Mutating a nanobody against an SRPBCC family protein

The target is an SRPBCC family protein from Nisaea, or possibly one domain of it. The site is a helix near its C-terminus, together with a strand near the N-terminus and some neighboring loops.

Target sequence: MATVDMSVKLAAPAADVWAVVGDFLNIHQWHPAVDRIEAIGAGGIRRVHSGNGGPVFDEVQLERDDEGRRMRYAIVGKPFPMENYSAWMSVEDSDGGSIVRWHSAFAPDEGAEEKAAGIVKFIYKSGFDALLERFGAG

Starting nanobody: EVQLVESGGGLVQPGGSLTLSCAASGSTSSIDYTAWYRQAPGKKRELVAGINTDGLTFYMDSVKGRFTISRDNAKNSVYLQMNSLRAEDTAVYYCAADIDSGEVSLYWGQGTLVTVSS

Computed backbone of the complex, before any changes:
Amino acid sequence: MATVDMSVKLAAPAADVWAVVGDFLNIHQWHPAVDRIEAIGAGGIRRVHSGNGGPVFDEVQLERDDEGRRMRYAIVGKPFPMENYSAWMSVEDSDGGSIVRWHSAFAPDEGAEEKAAGIVKFIYKSGFDALLERFGAG
Amino acid sequence: EVQLVESGGGLVQPGGSLTLSCAASGSTSSIDYTAWYRQAPGKKRELVAGINTDGLTFYMDSVKGRFTISRDNAKNSVYLQMNSLRAEDTAVYYCAADIDSGEVSLYWGQGTLVTVSS
């Protein structure tokens, strides 16, 4: 079982950032690796159309806590060389700005540990890059 | 700790092509992600494309199909091939790099100017 745990400090307050990243069905509006989504199962599942010829796959929202500004989700199926991917994302106030945390756990395919972690880190860094552009560095 | 130098900007006609380079020096083995940004006069700096050490890439919608990002690990360099250039691509282009630290924080170059005009 592997994990990825990453964070970024932003200049905007947590409430402003959560209004963007906390909207499960709106990831394509902020994450540059996502071309579009389709809402499925009354919006509990998002079908993600990756950009740049990447895979189409579903993600299910497992938990949402607007007061705590946290959400948890999992990948359905196997778009990447790993099994059992689940993740949470949270936004916390930090001295006038905020911190976004993105954490995942997954089982890499045998021999694909570095590649699987690299894919997840790339998704997180590219998303955080876009958040830095939108909200400014904290 | 990490220094980035962009080059390859210039004046080009609409429909033309340019290749930008981002050369890294210093603690380059710690870099695991590089992105290109651009800033047009009077506008906010915007993300263009990114690449990691494994060659995974992304592109913003405004440049998909026209720009290609690539890397040469032996030269510690990242490139942006820009084709079918348009007037709206006029901007100062910056490369930015992140190190593998668990906290995302970008190191910036000083920029290279691309002007698309007849």

Every structure and outcome here comes from computation, with nothing measured at the bench. Residues are numbered sequentially along each chain, without an antibody numbering scheme.

In the starting model, the binder's Y33, L56 and F58 gather around the target's F122 on the helix. Three binder aspartates pair with target lysines, and the backbone of CDR3, the third binding loop, hydrogen-bonds to the strand. Each round mutates the running best, which begins as this design.

Round 1 makes D98I in CDR3. If I had to sum up the prediction in two words, they'd be much worse. D98 forms a salt bridge with the target's K125, and with isoleucine in its place the binder has no reliable modelled position. A likely cause is that the lysine loses a charged partner, a role no hydrocarbon side chain can fill.

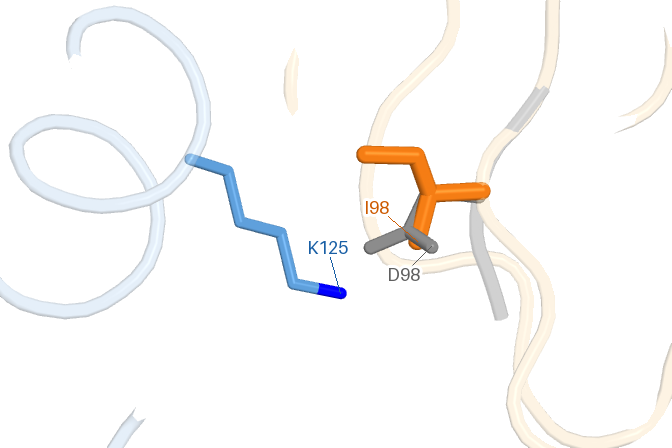
D98I overlaid on the earlier pose beside target K125, with the old side chain in gray, the new one in orange and target residues in blue. Each close-up shows one of several predicted models, with close polar atoms joined by dashes; the text goes by what most predictions agree on, which may be fewer bonds.

Round 2 combines A35L in CDR1 with D100N in CDR3. According to the prediction, the pair leaves the binder about as good at holding the target, so the starting design stays. The binder does sit differently. A35 grazes the target's D129, whereas L35 brushes its G41 and I45. The neutral N100 gives up the salt bridge to the target's K121 and finds no lasting replacement. Since the pose changes, this says little about how either mutation fits the original arrangement.

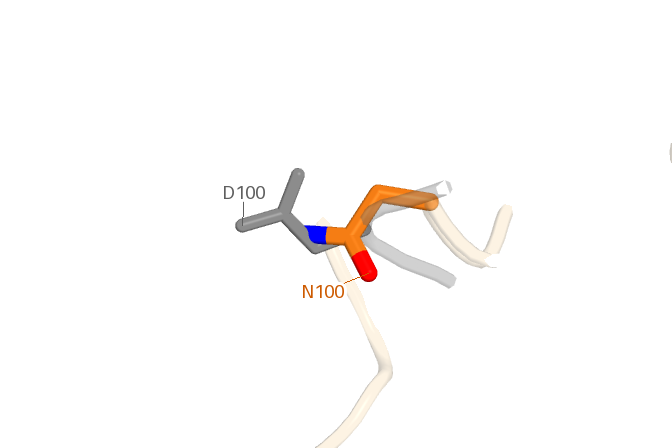
D100N, with the old binder overlaid on the new pose and no target residue near enough to draw.

Round 3 makes F58V and Y59I in CDR2. My comment on this prediction: they seem to matter little for binding. F58 rests against the target's P32, F122 and S126, and valine keeps all of these while adding A33. I59 loses the tyrosine's contact with the target's N52. An aromatic ring at 58 appears dispensable, at least in this pairing, but neither mutation is kept.

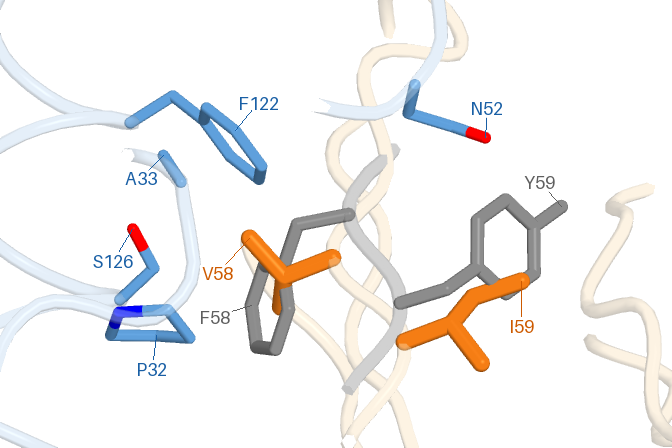
F58V and Y59I with target P32, A33, N52, F122 and S126.

Round 4 tries D100E. In short, predicted binding is far worse. Glutamate keeps the charge that D100 offers the target's K121, yet the binder can no longer be placed with confidence. The extra carbon may disturb the geometry of the loop, though the contacts alone don't explain so large a drop.

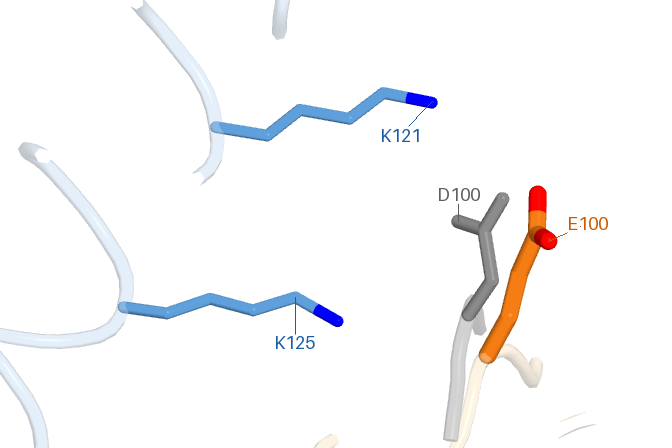
D100E overlaid on the earlier pose, near target K121 and K125.

Round 5 pairs Y33H in CDR1 with F58N. The prediction has the binder much worse at holding the target. Y33 lies along the target's F122, K125, S126 and D129 and hydrogen-bonds to D129, while F58 also covers F122 and S126. The variant has no dependable pose. Smaller, more polar side chains probably cover this patch poorly, but the blame can't be divided.

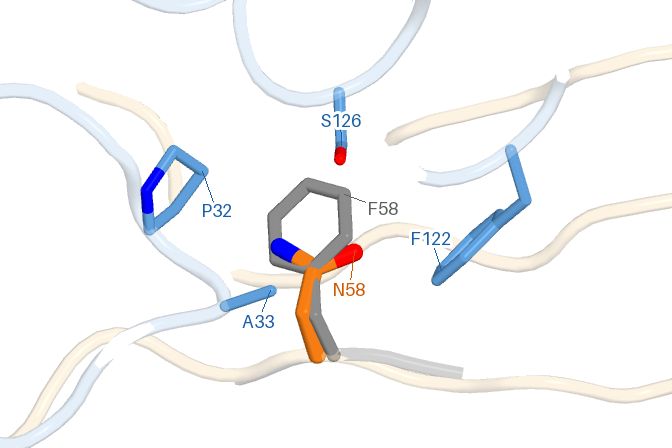
F58N overlaid on the earlier pose, with target P32, A33, F122 and S126.

Round 6 makes A35V alone. The note on this one: it seems to hurt predicted binding badly. Alanine only just reaches the target's D129, and valine yields no convincing complex. There may be little spare room here in the original pose, which would fit with the leucine variant of round 2 sitting differently.

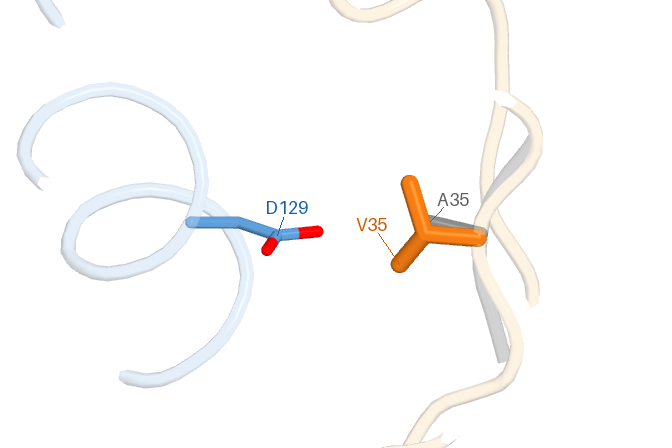
A35V overlaid on the earlier pose, beside target D129.

Round 7 tests Y33V. Summed up briefly, the computed result is much worse. Valine has neither the broad ring that lies on the helix nor the hydroxyl to bond with the target's D129, and the binder's placement becomes uncertain. This single mutation suggests that being hydrophobic is not enough at position 33.

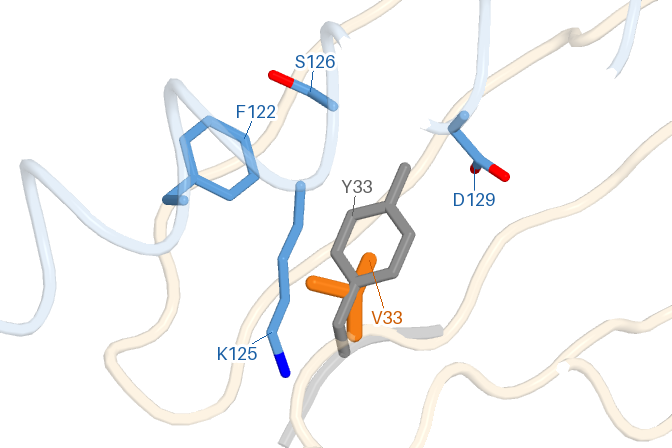
Y33V overlaid on the earlier pose, against target F122, K125, S126 and D129.

Round 8 makes L106Y in CDR3. According to the prediction, the binder is no better or worse to speak of at holding the target. Leucine skims the target's D129, while tyrosine presses against it and adds a hydrogen bond. That aspartate already bonds with the binder's Y33 and Y37 in the starting design, so another partner may add little. L106 stays.

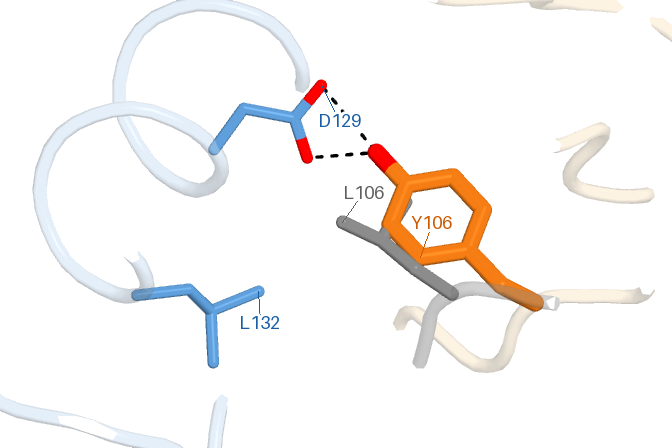
L106Y with target D129 and L132.

Round 9 combines D54H in CDR2 with D100Q. My comment here: the pair seems to do serious harm to modelled binding. Beforehand, D54 has a glancing contact with the target's G118 and D100 pairs with its K121. Afterward, no trustworthy pose emerges. Glutamine is about as long as the glutamate of round 4, which makes position 100 a suspect, but the histidine's own effect is unknown.

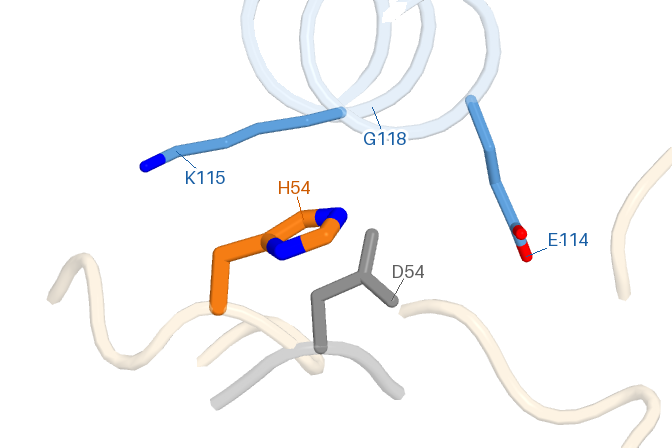
D54H with target E114, K115 and G118.

Round 10 makes T57G and F58Y in CDR2. The short version of the prediction is far worse. T57 hydrogen-bonds to the target's N52, and F58 fits between the target's P32 and the helix. The variant has no clear placement. Glycine could loosen the loop, or the tyrosine hydroxyl could crowd a snug spot, and this round can't tell which.

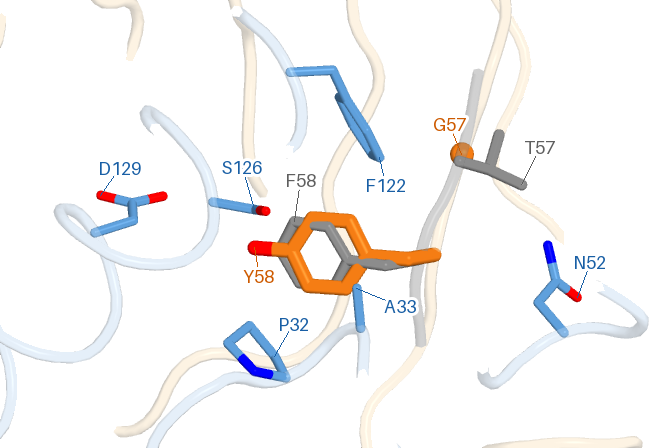
T57G and F58Y overlaid on the earlier pose, near target P32, N52, F122 and S126.

Round 11 pairs A35H with I51L in CDR2. By the prediction, they make the binder much worse at holding on. The original residues make only faint contact, A35 with the target's D129 and I51 with its F122, and the variant cannot be positioned reliably. Crowding at 35 would agree with round 6, although I51L may contribute.

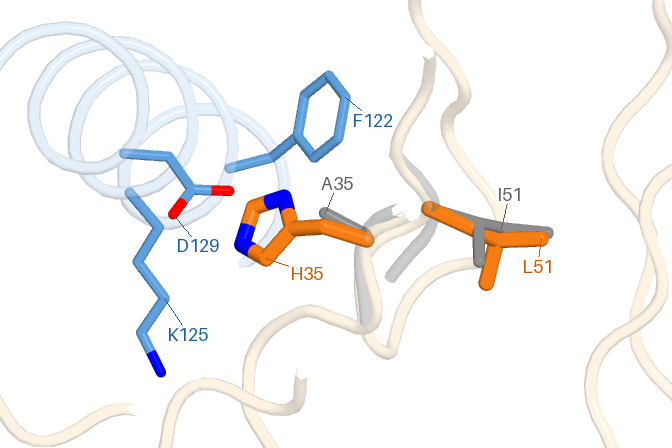
A35H and I51L overlaid on the earlier pose, with target F122, K125 and D129.

Round 12 makes Y33F and F58L. The note attached: predicted binding seems to suffer heavily. Both positions flank the target's F122 in the running best and both stay hydrophobic, yet the modelled complex is unreliable. Losing the hydroxyl that bonds to the target's D129 is a plausible cause, and so is the different shape of leucine.

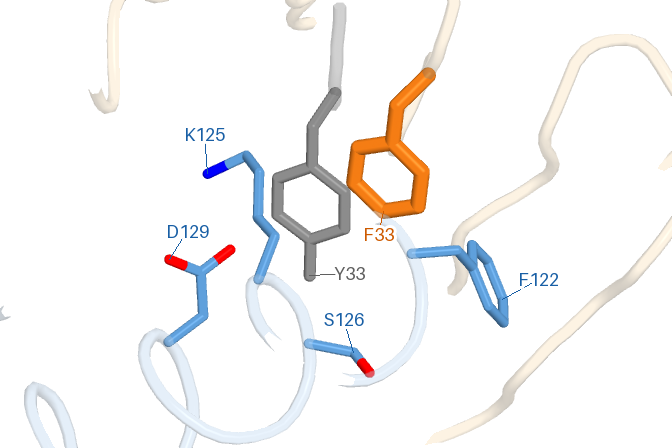
Y33F with target F122, K125, S126 and D129.

Round 13 combines Y33L with I99D in CDR3. If I had to sum up the expected binding, I'd say much weaker. Leucine removes the ring and hydroxyl that Y33 presents to the helix, and no credible pose remains. I99 bonds to the target's K125 through its backbone, which aspartate also has, so any harm there may come through loop shape. The two effects aren't separated.

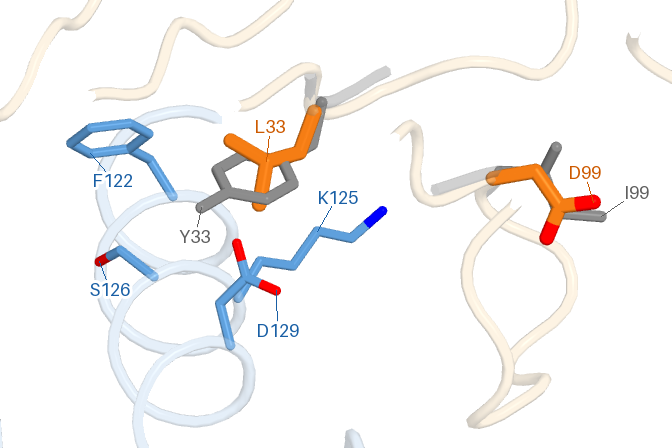
Y33L and I99D overlaid on the earlier pose, with target F122, K125, S126 and D129.

Round 14 tries D54F. According to the prediction, it makes the binder far better at holding the target, and this becomes the running best. Where aspartate hardly meets the target's G118, phenylalanine lies against E114, K115 and G118. The binder's own N52 also gains a hydrogen bond to the backbone of G118.

A glycine leaves a shallow hollow on a helix, and the carbon stems of nearby glutamate and lysine side chains can line it. A flat ring plausibly suits that surface. Removing a negative charge near the target's E114 may help too.

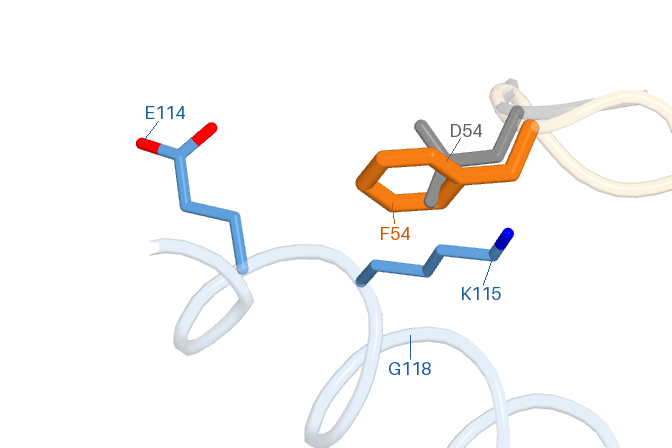
D54F with target E114, K115 and G118.

Round 15 adds F58I and D100I to the design carrying F54. My comment: they seem to hurt computed binding a great deal. The mutations remove the ring that meets the target's P32, F122 and S126 and the charge that pairs with its K121, leaving the pose in doubt. Valine at 58 is tolerated in round 3, which points tentatively to D100I, but neither mutation is tested alone.

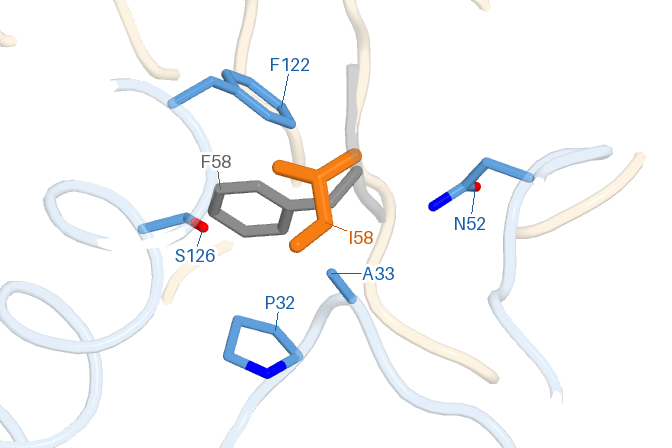
F58I with target P32, A33, N52, F122 and S126.

Round 16 makes V104F and S105T in CDR3. In a word, the prediction is better, and both join F54 in the running best. V104 has a backbone-to-backbone hydrogen bond with the target's S7 and touches its V8 and F128. Phenylalanine keeps these and also reaches K125, D129 and L132, apparently filling more of the space between strand and helix.

The binder's I99 loses its backbone bond to the target's K125 along the way. Position 105 has no persistent target contact as serine or threonine, so F104 is the likelier source of the gain, though the result belongs to the pair.

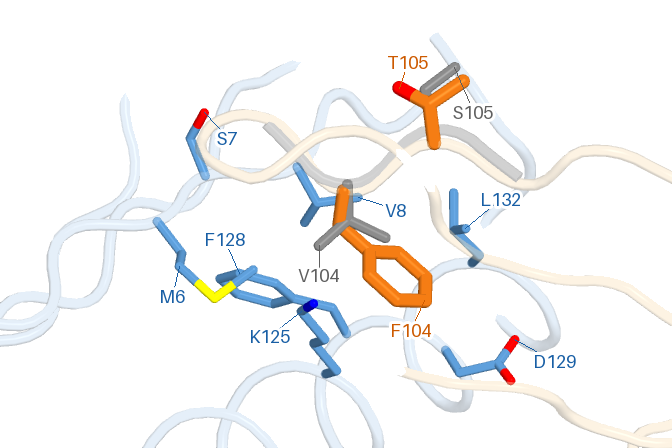
V104F and S105T with target S7, V8, K125, F128, D129 and L132.

Round 17 tests G50L in CDR2. The prediction leaves the binder far less able to hold the target. G50 sits just within reach of the target's F122, and with leucine there the model finds no secure pose. Binder residues already surround F122, so a new side chain probably has nowhere to go.

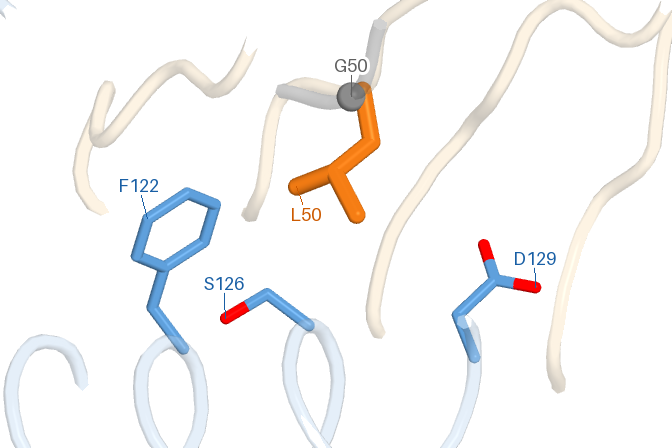
G50L overlaid on the earlier pose, near target F122, S126 and D129.

Round 18 makes F104G. The comment on this prediction: it seems to hurt binding severely. Glycine keeps none of the phenylalanine's packing, and even the backbone bond to the target's S7 goes. Elsewhere, the binder's D32 loses its salt bridge to the target's K125 and Y33 no longer packs against S126 and D129, while the binder's M60 picks up contact with the target's P32. The side chain at 104 appears to help seat the wider interface, and F104 stays.

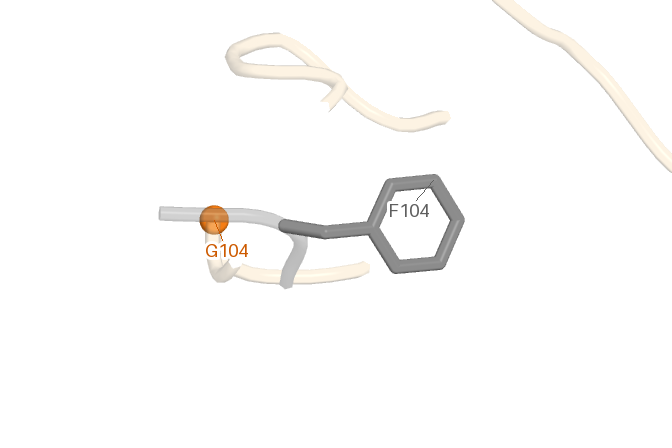
F104G, with the old binder overlaid on the new pose and no target residue near enough to draw.

The best design overall is the one from round 16, carrying D54F, V104F and S105T. Its predicted binding is far better than that of the starting design, and its interface is modelled with confidence.

Final sequence: EVQLVESGGGLVQPGGSLTLSCAASGSTSSIDYTAWYRQAPGKKRELVAGINTFGLTFYMDSVKGRFTISRDNAKNSVYLQMNSLRAEDTAVYYCAADIDSGEFTLYWGQGTLVTVSS

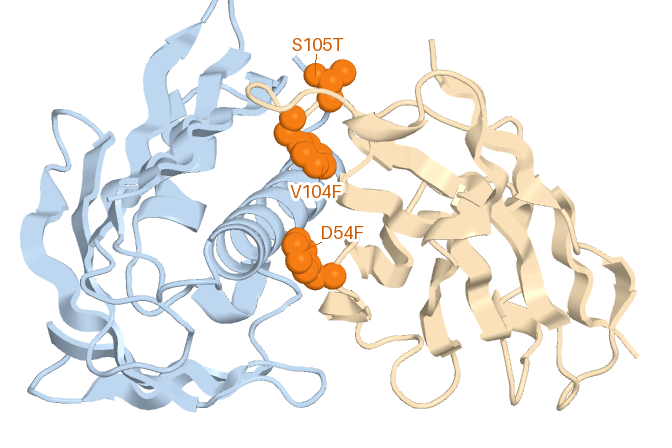
The whole final complex, with the target in pale blue, the binder in pale orange and the side chains that differ from the start as orange spheres.

For this target, the predictions favor a binder that covers the helix around the target's F122 and places an aromatic ring toward each end. Phenylalanine at binder position 54, over the target's G118, gives the clearest single gain. Phenylalanine at 104, introduced alongside T105, reaches the target's V8, F128 and L132 while the CDR3 backbone pairs with the strand at S7.

In the middle, they favor tyrosine at binder position 33, which both packs on the helix and bonds to the target's D129. Position 58 does well with phenylalanine, and valine is tolerated in one pairing. The target's K125 is met by aspartates at binder positions 32 and 98, of which only 98 is tested. Aspartate is also the safest choice at 100, even though its salt bridge is not among the final model's contacts.

The predictions argue against adding bulk at binder positions 35 and 50 in this pose, shrinking Y33, making 98 hydrophobic or stripping the side chain from 104. They also caution against assuming that a mild swap such as D100E is harmless, or that an extra hydrogen bond such as that of L106Y will improve predicted binding.